Biochemist: The target is a GGDEF domain-containing protein from Alteromonas, possibly just one domain of it, and the binder is an 89-residue minibinder.

Target: MVLEMSLLSISLAFNYKQVQQARLSAERDARLDPLTSLYNRRAFEDLVYPIWELGKRSNKHMSVLLIDLDWLKRINDKFGHDMGDKVLQNVAKEIKGQVRGSDITFRWGGEEFLVFLPNTRANYAKQIAENLRLHLFSHDINKLVRVTVSIGVSGSYPGEDDLNVLIKEADQALYLAKAQGRNKVVLWNERKE

Starting binder: MKSLSERIDELLDELLETAIKYAKEYLESGSSSPEAKELLREIIELANLIVETAEEGDVSEEELEELEAIRADAQSLGARFRERERRRQ

Computed backbone of the complex, before any changes:
Amino acid sequence: MVLEMSLLSISLAFNYKQVQQARLSAERDARLDPLTSLYNRRAFEDLVYPIWELGKRSNKHMSVLLIDLDWLKRINDKFGHDMGDKVLQNVAKEIKGQVRGSDITFRWGGEEFLVFLPNTRANYAKQIAENLRLHLFSHDINKLVRVTVSIGVSGSYPGEDDLNVLIKEADQALYLAKAQGRNKVVLWNERKE
Amino acid sequence: MKSLSERIDELLDELLETAIKYAKEYLESGSSSPEAKELLREIIELANLIVETAEEGDVSEEELEELEAIRADAQSLGARFRERERRRQ
């Protein structure tokens, strides 16, 4: 009896642990983009809102880059979707290489990326964005394809702006970057910095 | 020589950076991860140090109340992540 109950308890503990590991793995996969291994858009709300609240109360500047690949459809049409996927993977890698460990990069859409820049003023965020744009502009992917990006930049003053406003302003800046000829960084202007 | 205000600002920078590391570790490995638990302990230690540093200096009562609120937010950070996780389910 005691030995049988002990073995059953051990078996139930192992089964519980296996179920918990599978659940945690599925939750991680639900938060990651399988092509780029970046966090997906759904993970943004889980990661960023608690950090945003702490940073806002701590009187810290927060910034956002919204990045869109220029002419990705043309690359897909000319070289096939496998090349377009490689372009997305390479851009994701280059973004991660240009930002700090505290910065968080997301695959925001099919050809869009978002970078959350905690404790970063808008002018500094624009500088990061320009460095990334120039880096991509000056390098060919697989020695065959060069891609450019358009980037919208927004920043908040400490304690004032809603995170959704910050994203909306970055999206408006990105729209302007595309309208102004692409391969361009636009900082959403005025009371920022 | 750093001013009290500069020392507190630097500690708040470190608190935010550590909280970001915690958020990433929590989402990747869950609340039971040894790394996540250690990061949360560091967050709590940093928050306490901030308030202690302010209490030993010449900060106003209003500023001390704000720093104590920041400490409370930091202390509840783990619960906030667990609560957001529950809401998704």

Where do they meet?

Structural biologist: The binder's first and third helices lie against a largely helical site, where the target's nonpolar Leu47, Pro50, Ile51, Leu54 and Ile104 are bordered by charged residues. These structures and binding effects, however plausible, are all computed, not measured. Each trial changes the template, the best design so far.

Biochemist: The binder's Leu27 touches target Arg31, Asp46 and Leu47, while its Arg88 pairs with that aspartate. Do Leu27Arg and Arg88Glu make it less sticky?

Structural biologist: Yes, it is predicted to be less sticky, with no reliable pose. Both changes may put like charges together.

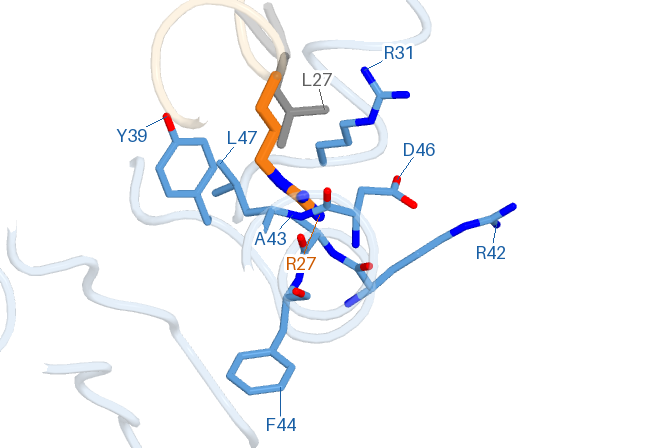
Leu27Arg overlaid on the template's pose near target Arg31, Asp46 and Leu47, with the old side chain gray, the new orange and target residues blue. These views use one predicted model apiece and draw its polar contacts as dashes; only those that persist from model to model count as bonds in the text.

Biochemist: Binder Asp13 bonds to target Lys60 and Asn119, and binder Glu28 to target Tyr39. Do Asp13Tyr and Glu28Asp strengthen binding?

Structural biologist: No, predicted binding gets weaker, and the placement is uncertain. Tyrosine gives up a salt bridge, and the shorter aspartate may not reach target Tyr39.

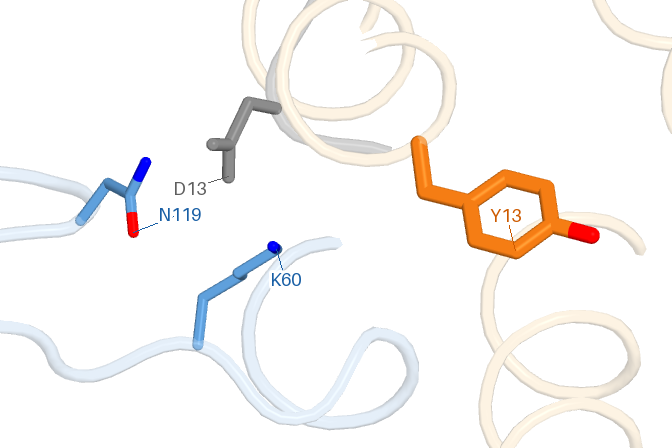
Asp13Tyr overlaid on the template's pose beside target Lys60 and Asn119.

Biochemist: Binder Leu12 rests on target Ser58, and binder Ile20 on target Ile51, Ser102, Ile104 and Pro118. Could Leu12Val with Ile20Met boost binding?

Structural biologist: No, they are expected to reduce it, and no dependable arrangement emerges. Long, flexible methionine may fit that patch poorly.

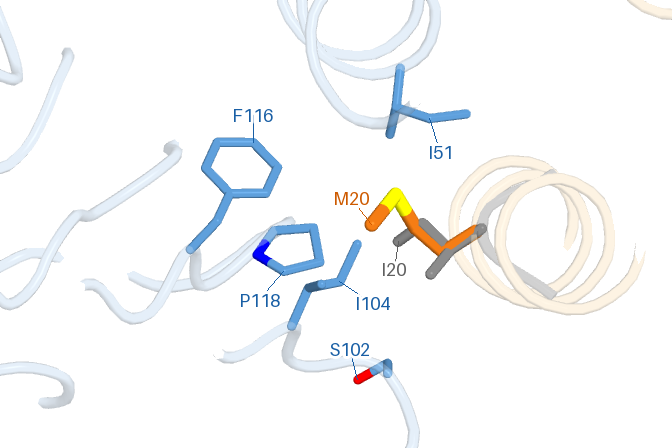
Ile20Met among target Ile51, Ser102, Ile104 and Pro118.

Biochemist: On the binder's third helix, Asp73 pairs with target Arg57, and Arg84 meets target Tyr49, Pro50 and the Glu45 backbone. Do Asp73Glu and Arg84Ile make a weaker or stronger partner?

Structural biologist: Weaker, by prediction, with no trustworthy contacts to inspect. Glutamate keeps the charge, so losing arginine's reach and hydrogen bonding may matter more.

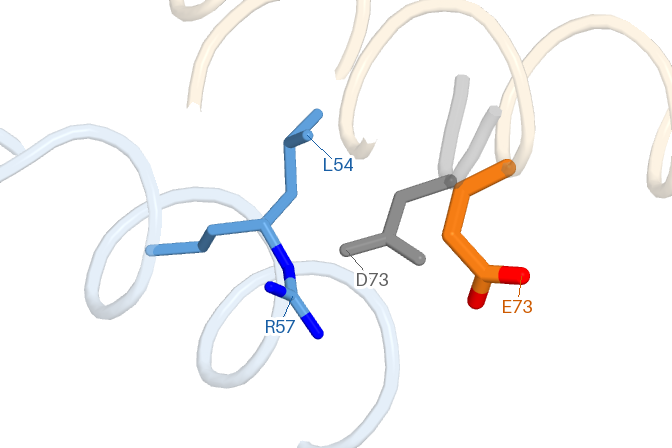
Asp73Glu overlaid on the template's pose near target Leu54 and Arg57.

Biochemist: Asp13Glu and Glu28Arg alter the binder's links to target Lys60, Asn119 and Tyr39. Is the association less stable?

Structural biologist: Yes, the modelled association is less stable, and its geometry is unresolved. Those polar links may be sensitive to side-chain length.

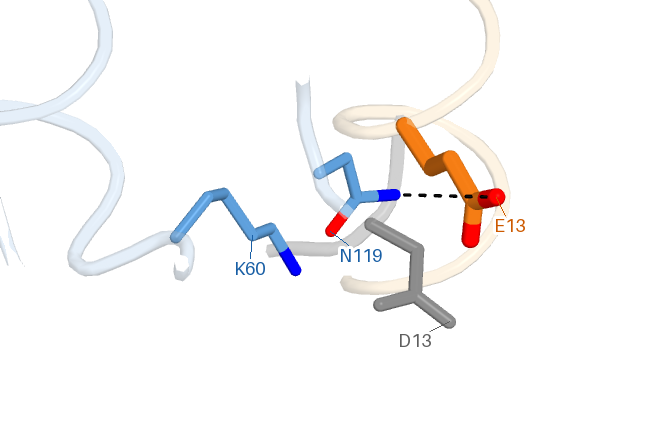
Asp13Glu beside target Lys60 and Asn119.

Biochemist: How would Leu12Lys and Ile20Val change engagement, where the old side chains meet target Ser58 and the Ile51 patch, respectively?

Structural biologist: They greatly strengthen predicted engagement, and both enter the template. Binder Lys12 lies against target Ser58 and Lys60. Binder Val20 lets go of target Pro118, while binder Leu16 gains target Leu54, Pro118 and Asn119. The smaller valine may let the helix settle better, though neither change is tested alone.

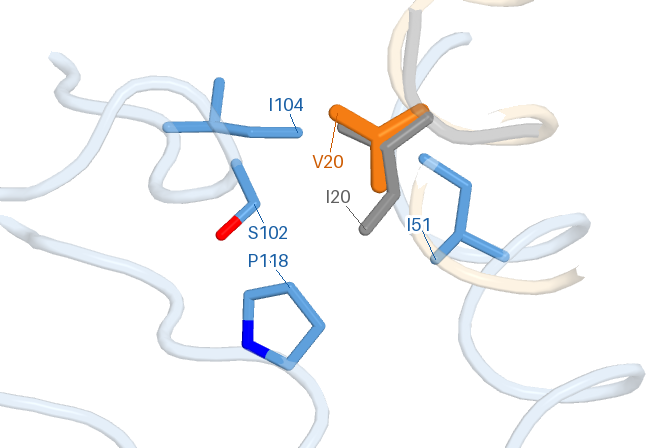
Ile20Val with target Ile51, Ser102, Ile104 and Pro118.

Biochemist: Binder Asp13 still holds target Lys60 and Asn119, and binder Lys24 meets target Ile104 and the Gly101 backbone. Do Asp13Tyr and Lys24Gln make the binder less sticky?

Structural biologist: No, it is about equally sticky in the prediction, so the template stays. Binder Gln24 only grazes the target, but binder Tyr13 hydrogen-bonds to target Arg100 and Asn119, and binder Glu17 to target Ser102 and Asn119. Gains may offset losses.

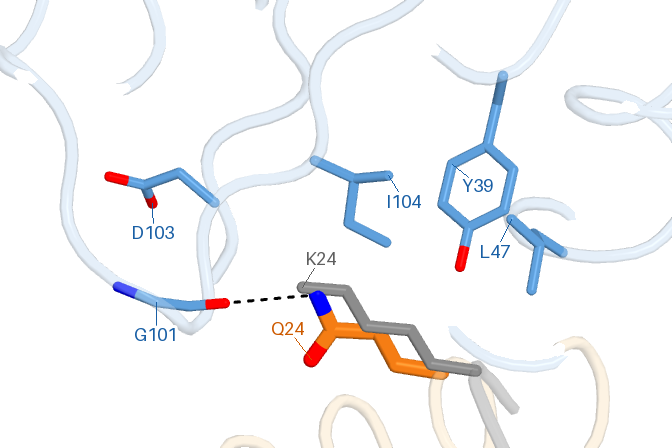
Lys24Gln near target Tyr39, Leu47, Gly101 and Ile104.

Biochemist: Binder Ile70 contacts target Arg57 and Ser58, and binder Phe81 covers target Pro50. Do Ile70Val and Phe81Tyr strengthen binding?

Structural biologist: Yes, computed binding strengthens, and both are kept. Binder Val70 retains only target Arg57. Binder Tyr81 adds contact with target Leu47 and hydrogen-bonds to its backbone, while binder Leu77 reaches target Pro50. The added hydroxyl may help, though the changes are not separated.

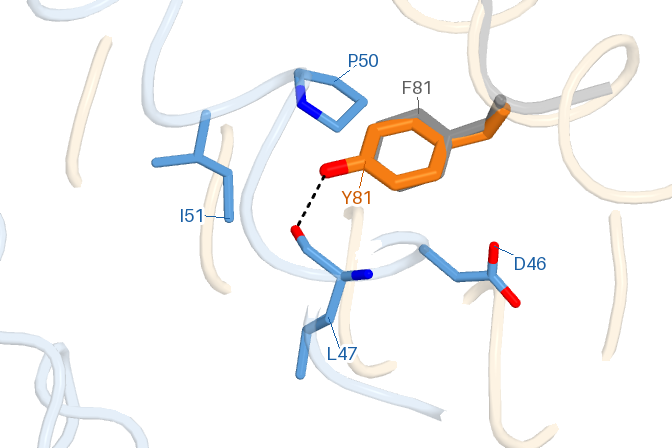
Phe81Tyr beside target Leu47 and Pro50.

Biochemist: Binder Val20 sits on the target's Ile51 patch, binder Leu27 meets target Arg31 and Leu47, and binder Arg88 pairs with target Asp46. Could Val20Leu, Leu27Gln and Arg88Gln boost binding?

Structural biologist: No, predicted binding falls sharply. Binder Leu20 reaches target Pro118, which binder Leu16 loses, and the glutamines hydrogen-bond to target Arg31 and Asp46. Those bonds may poorly replace a nonpolar side chain and a charged one, even though binder Arg84 takes up the salt bridge.

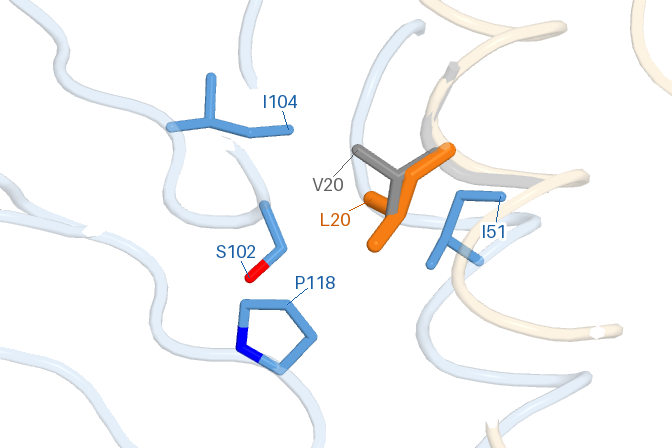
Val20Leu among target Ile51, Ile104 and Pro118.

Biochemist: Binder Lys12 lies along target Ser58 and Lys60, and binder Val70 against target Arg57. Do Lys12Tyr and Val70Trp make a weaker or stronger partner?

Structural biologist: Much weaker, the prediction suggests. The rings keep those neighbours, but binder Leu15, Leu16 and Ala23 lose target Leu54, Gly55 and Ile51, respectively. Bulk at the edge may lift the first helix.

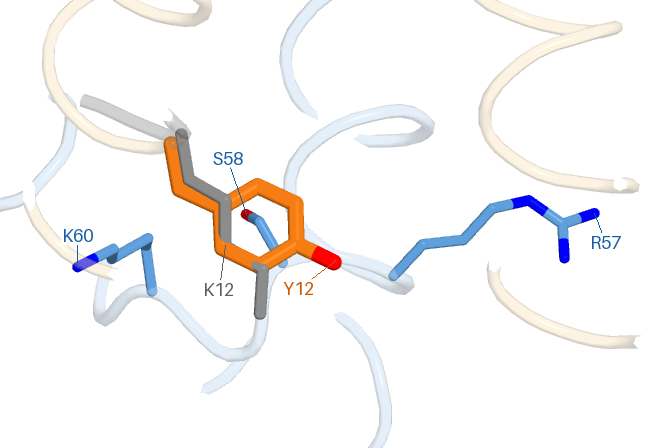
Lys12Tyr near target Arg57, Ser58 and Lys60.

Biochemist: Binder Leu15 touches target Leu54, binder Val20 the target's Ile51 patch, and binder Tyr81 target Leu47 and Pro50. Do Leu15Phe, Val20Ala and Tyr81Trp destabilize the association?

Structural biologist: Yes, it is computed to be far less stable, without a credible pose. Alanine may leave a gap while the larger rings crowd their surroundings.

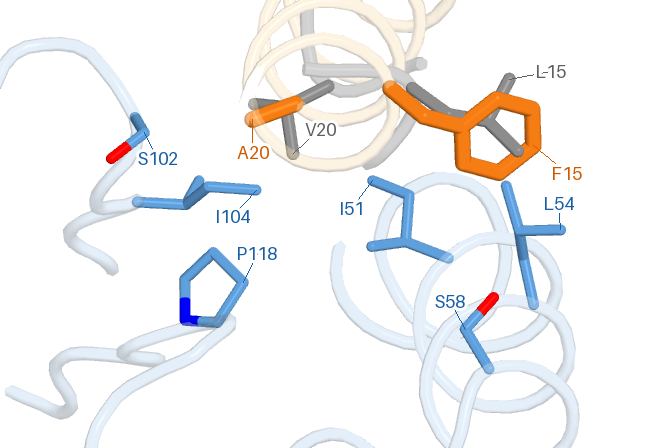
Val20Ala and Leu15Phe overlaid on the template's pose near target Ile51, Leu54 and Ile104.

Biochemist: Binder Leu27 and Tyr81 share target Leu47, and binder Ala74 just brushes target Leu54. How would Leu27Phe, Ala74Asp and Tyr81Phe change engagement?

Structural biologist: They weaken modelled engagement greatly, and the binder shifts. Its Phe27 reaches target Val19, its Asp74 target Leu7 and Leu8, and its Phe81 target Asn15. A charge beside target Leu54 may disfavor the original placement.

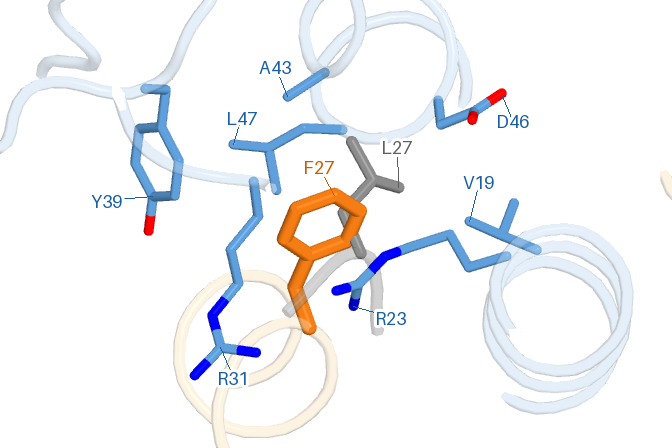
Leu27Phe near target Val19, Arg31 and Tyr39, with the old binder overlaid on the new pose.

Biochemist: Binder Leu27 meets target Arg31 and Leu47, binder Asp73 pairs with target Arg57, and binder Tyr81 bonds to target Leu47. With Leu27Trp, Asp73Phe and Tyr81Gln, is the binder less sticky?

Structural biologist: No, it is predicted to be stickier, and this becomes the template. Binder Trp27 spreads across target Arg31, Tyr39, Ala43, Asp46 and Leu47, and binder Phe73 across target Tyr49, Glu53, Leu54 and Arg57. Binder Gln81 makes little contact. Broader aromatic packing plausibly outweighs the lost polar bonds.

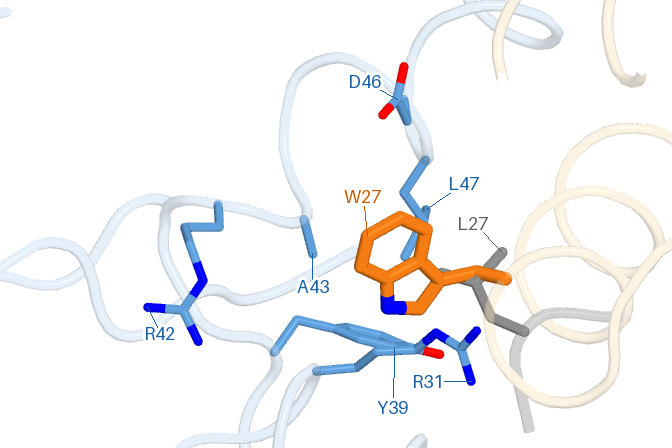
Leu27Trp against target Arg31, Tyr39, Ala43, Asp46 and Leu47.

Biochemist: Binder Asp9 pairs with target Lys60, and binder Leu16 nestles among target Leu54, Gly55, Lys60 and Asn119. Do Asp9Met and Leu16Ala strengthen binding?

Structural biologist: No, predicted binding gets much weaker, and the binder cannot be placed reliably. Losing both a salt bridge and leucine's bulk probably loosens this end of the helix.

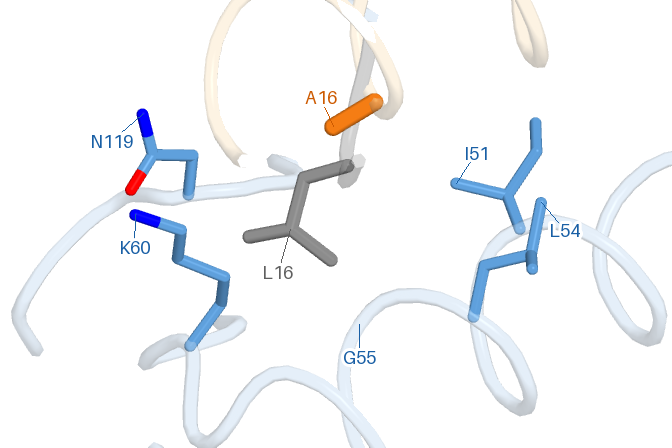
Leu16Ala among target Leu54, Gly55, Lys60 and Asn119.

Biochemist: Binder Leu16 and Phe73 both touch target Leu54, and binder Glu28 bonds to target Tyr39. Could Leu16Ala, Glu28Gln and Phe73Tyr boost binding?

Structural biologist: No, a large reduction is expected, with no convincing pose. Leu16Ala again accompanies a steep loss, suggesting that the leucine is an anchor, although the other changes may contribute.

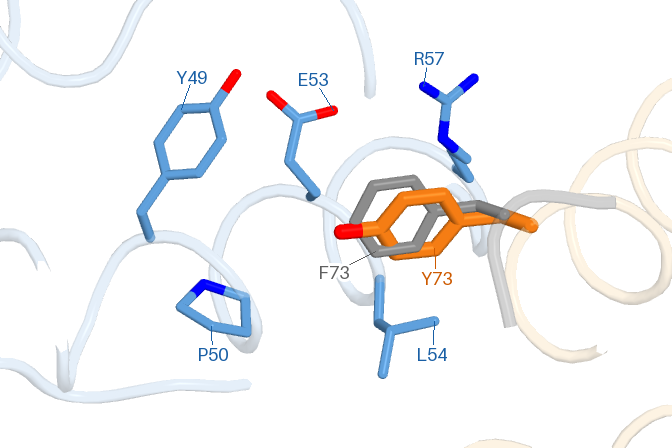
Phe73Tyr beside target Tyr49, Glu53, Leu54 and Arg57.

Biochemist: Which design is best overall?

Structural biologist: The one carrying Leu12Lys, Ile20Val, Leu27Trp, Ile70Val, Asp73Phe and Phe81Gln. It is predicted to bind far better than the start, with a confidently modelled interface.

Its sequence is: MKSLSERIDELKDELLETAVKYAKEYWESGSSSPEAKELLREIIELANLIVETAEEGDVSEEELEELEAVRAFAQSLGARQRERERRRQ

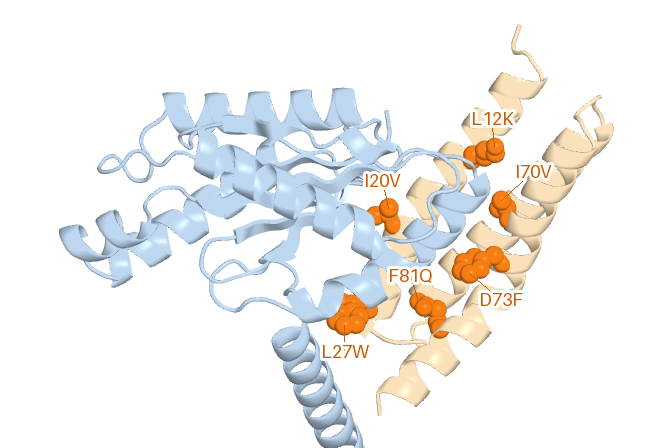
The final complex, with the target pale blue, the binder pale orange and side chains that differ from the start as orange spheres.

Biochemist: What does this target want from a binder?

Structural biologist: The changes come in groups, so individual preferences are inferred. On the binder's first helix, the predictions favor leucine at 16, compact valine at 20 and broad tryptophan at 27, following the target's nonpolar surface from Leu54 past Ile51 to Leu47. On its third helix, they favor phenylalanine at 73, while a ring at 81 appears dispensable in that design.

Around this core, the favored binder has lysine at 12 by target Ser58, acids at 9 and 13 for target Lys60, glutamate at 28 for target Tyr39, and arginines at 84 and 88 for target Asp46, though binder position 13 shows some tolerance. The predictions argue against binders with alanine at 16, side chains larger or smaller than valine at 20, bulky rings at 12 and 70 together, or an acid at 74.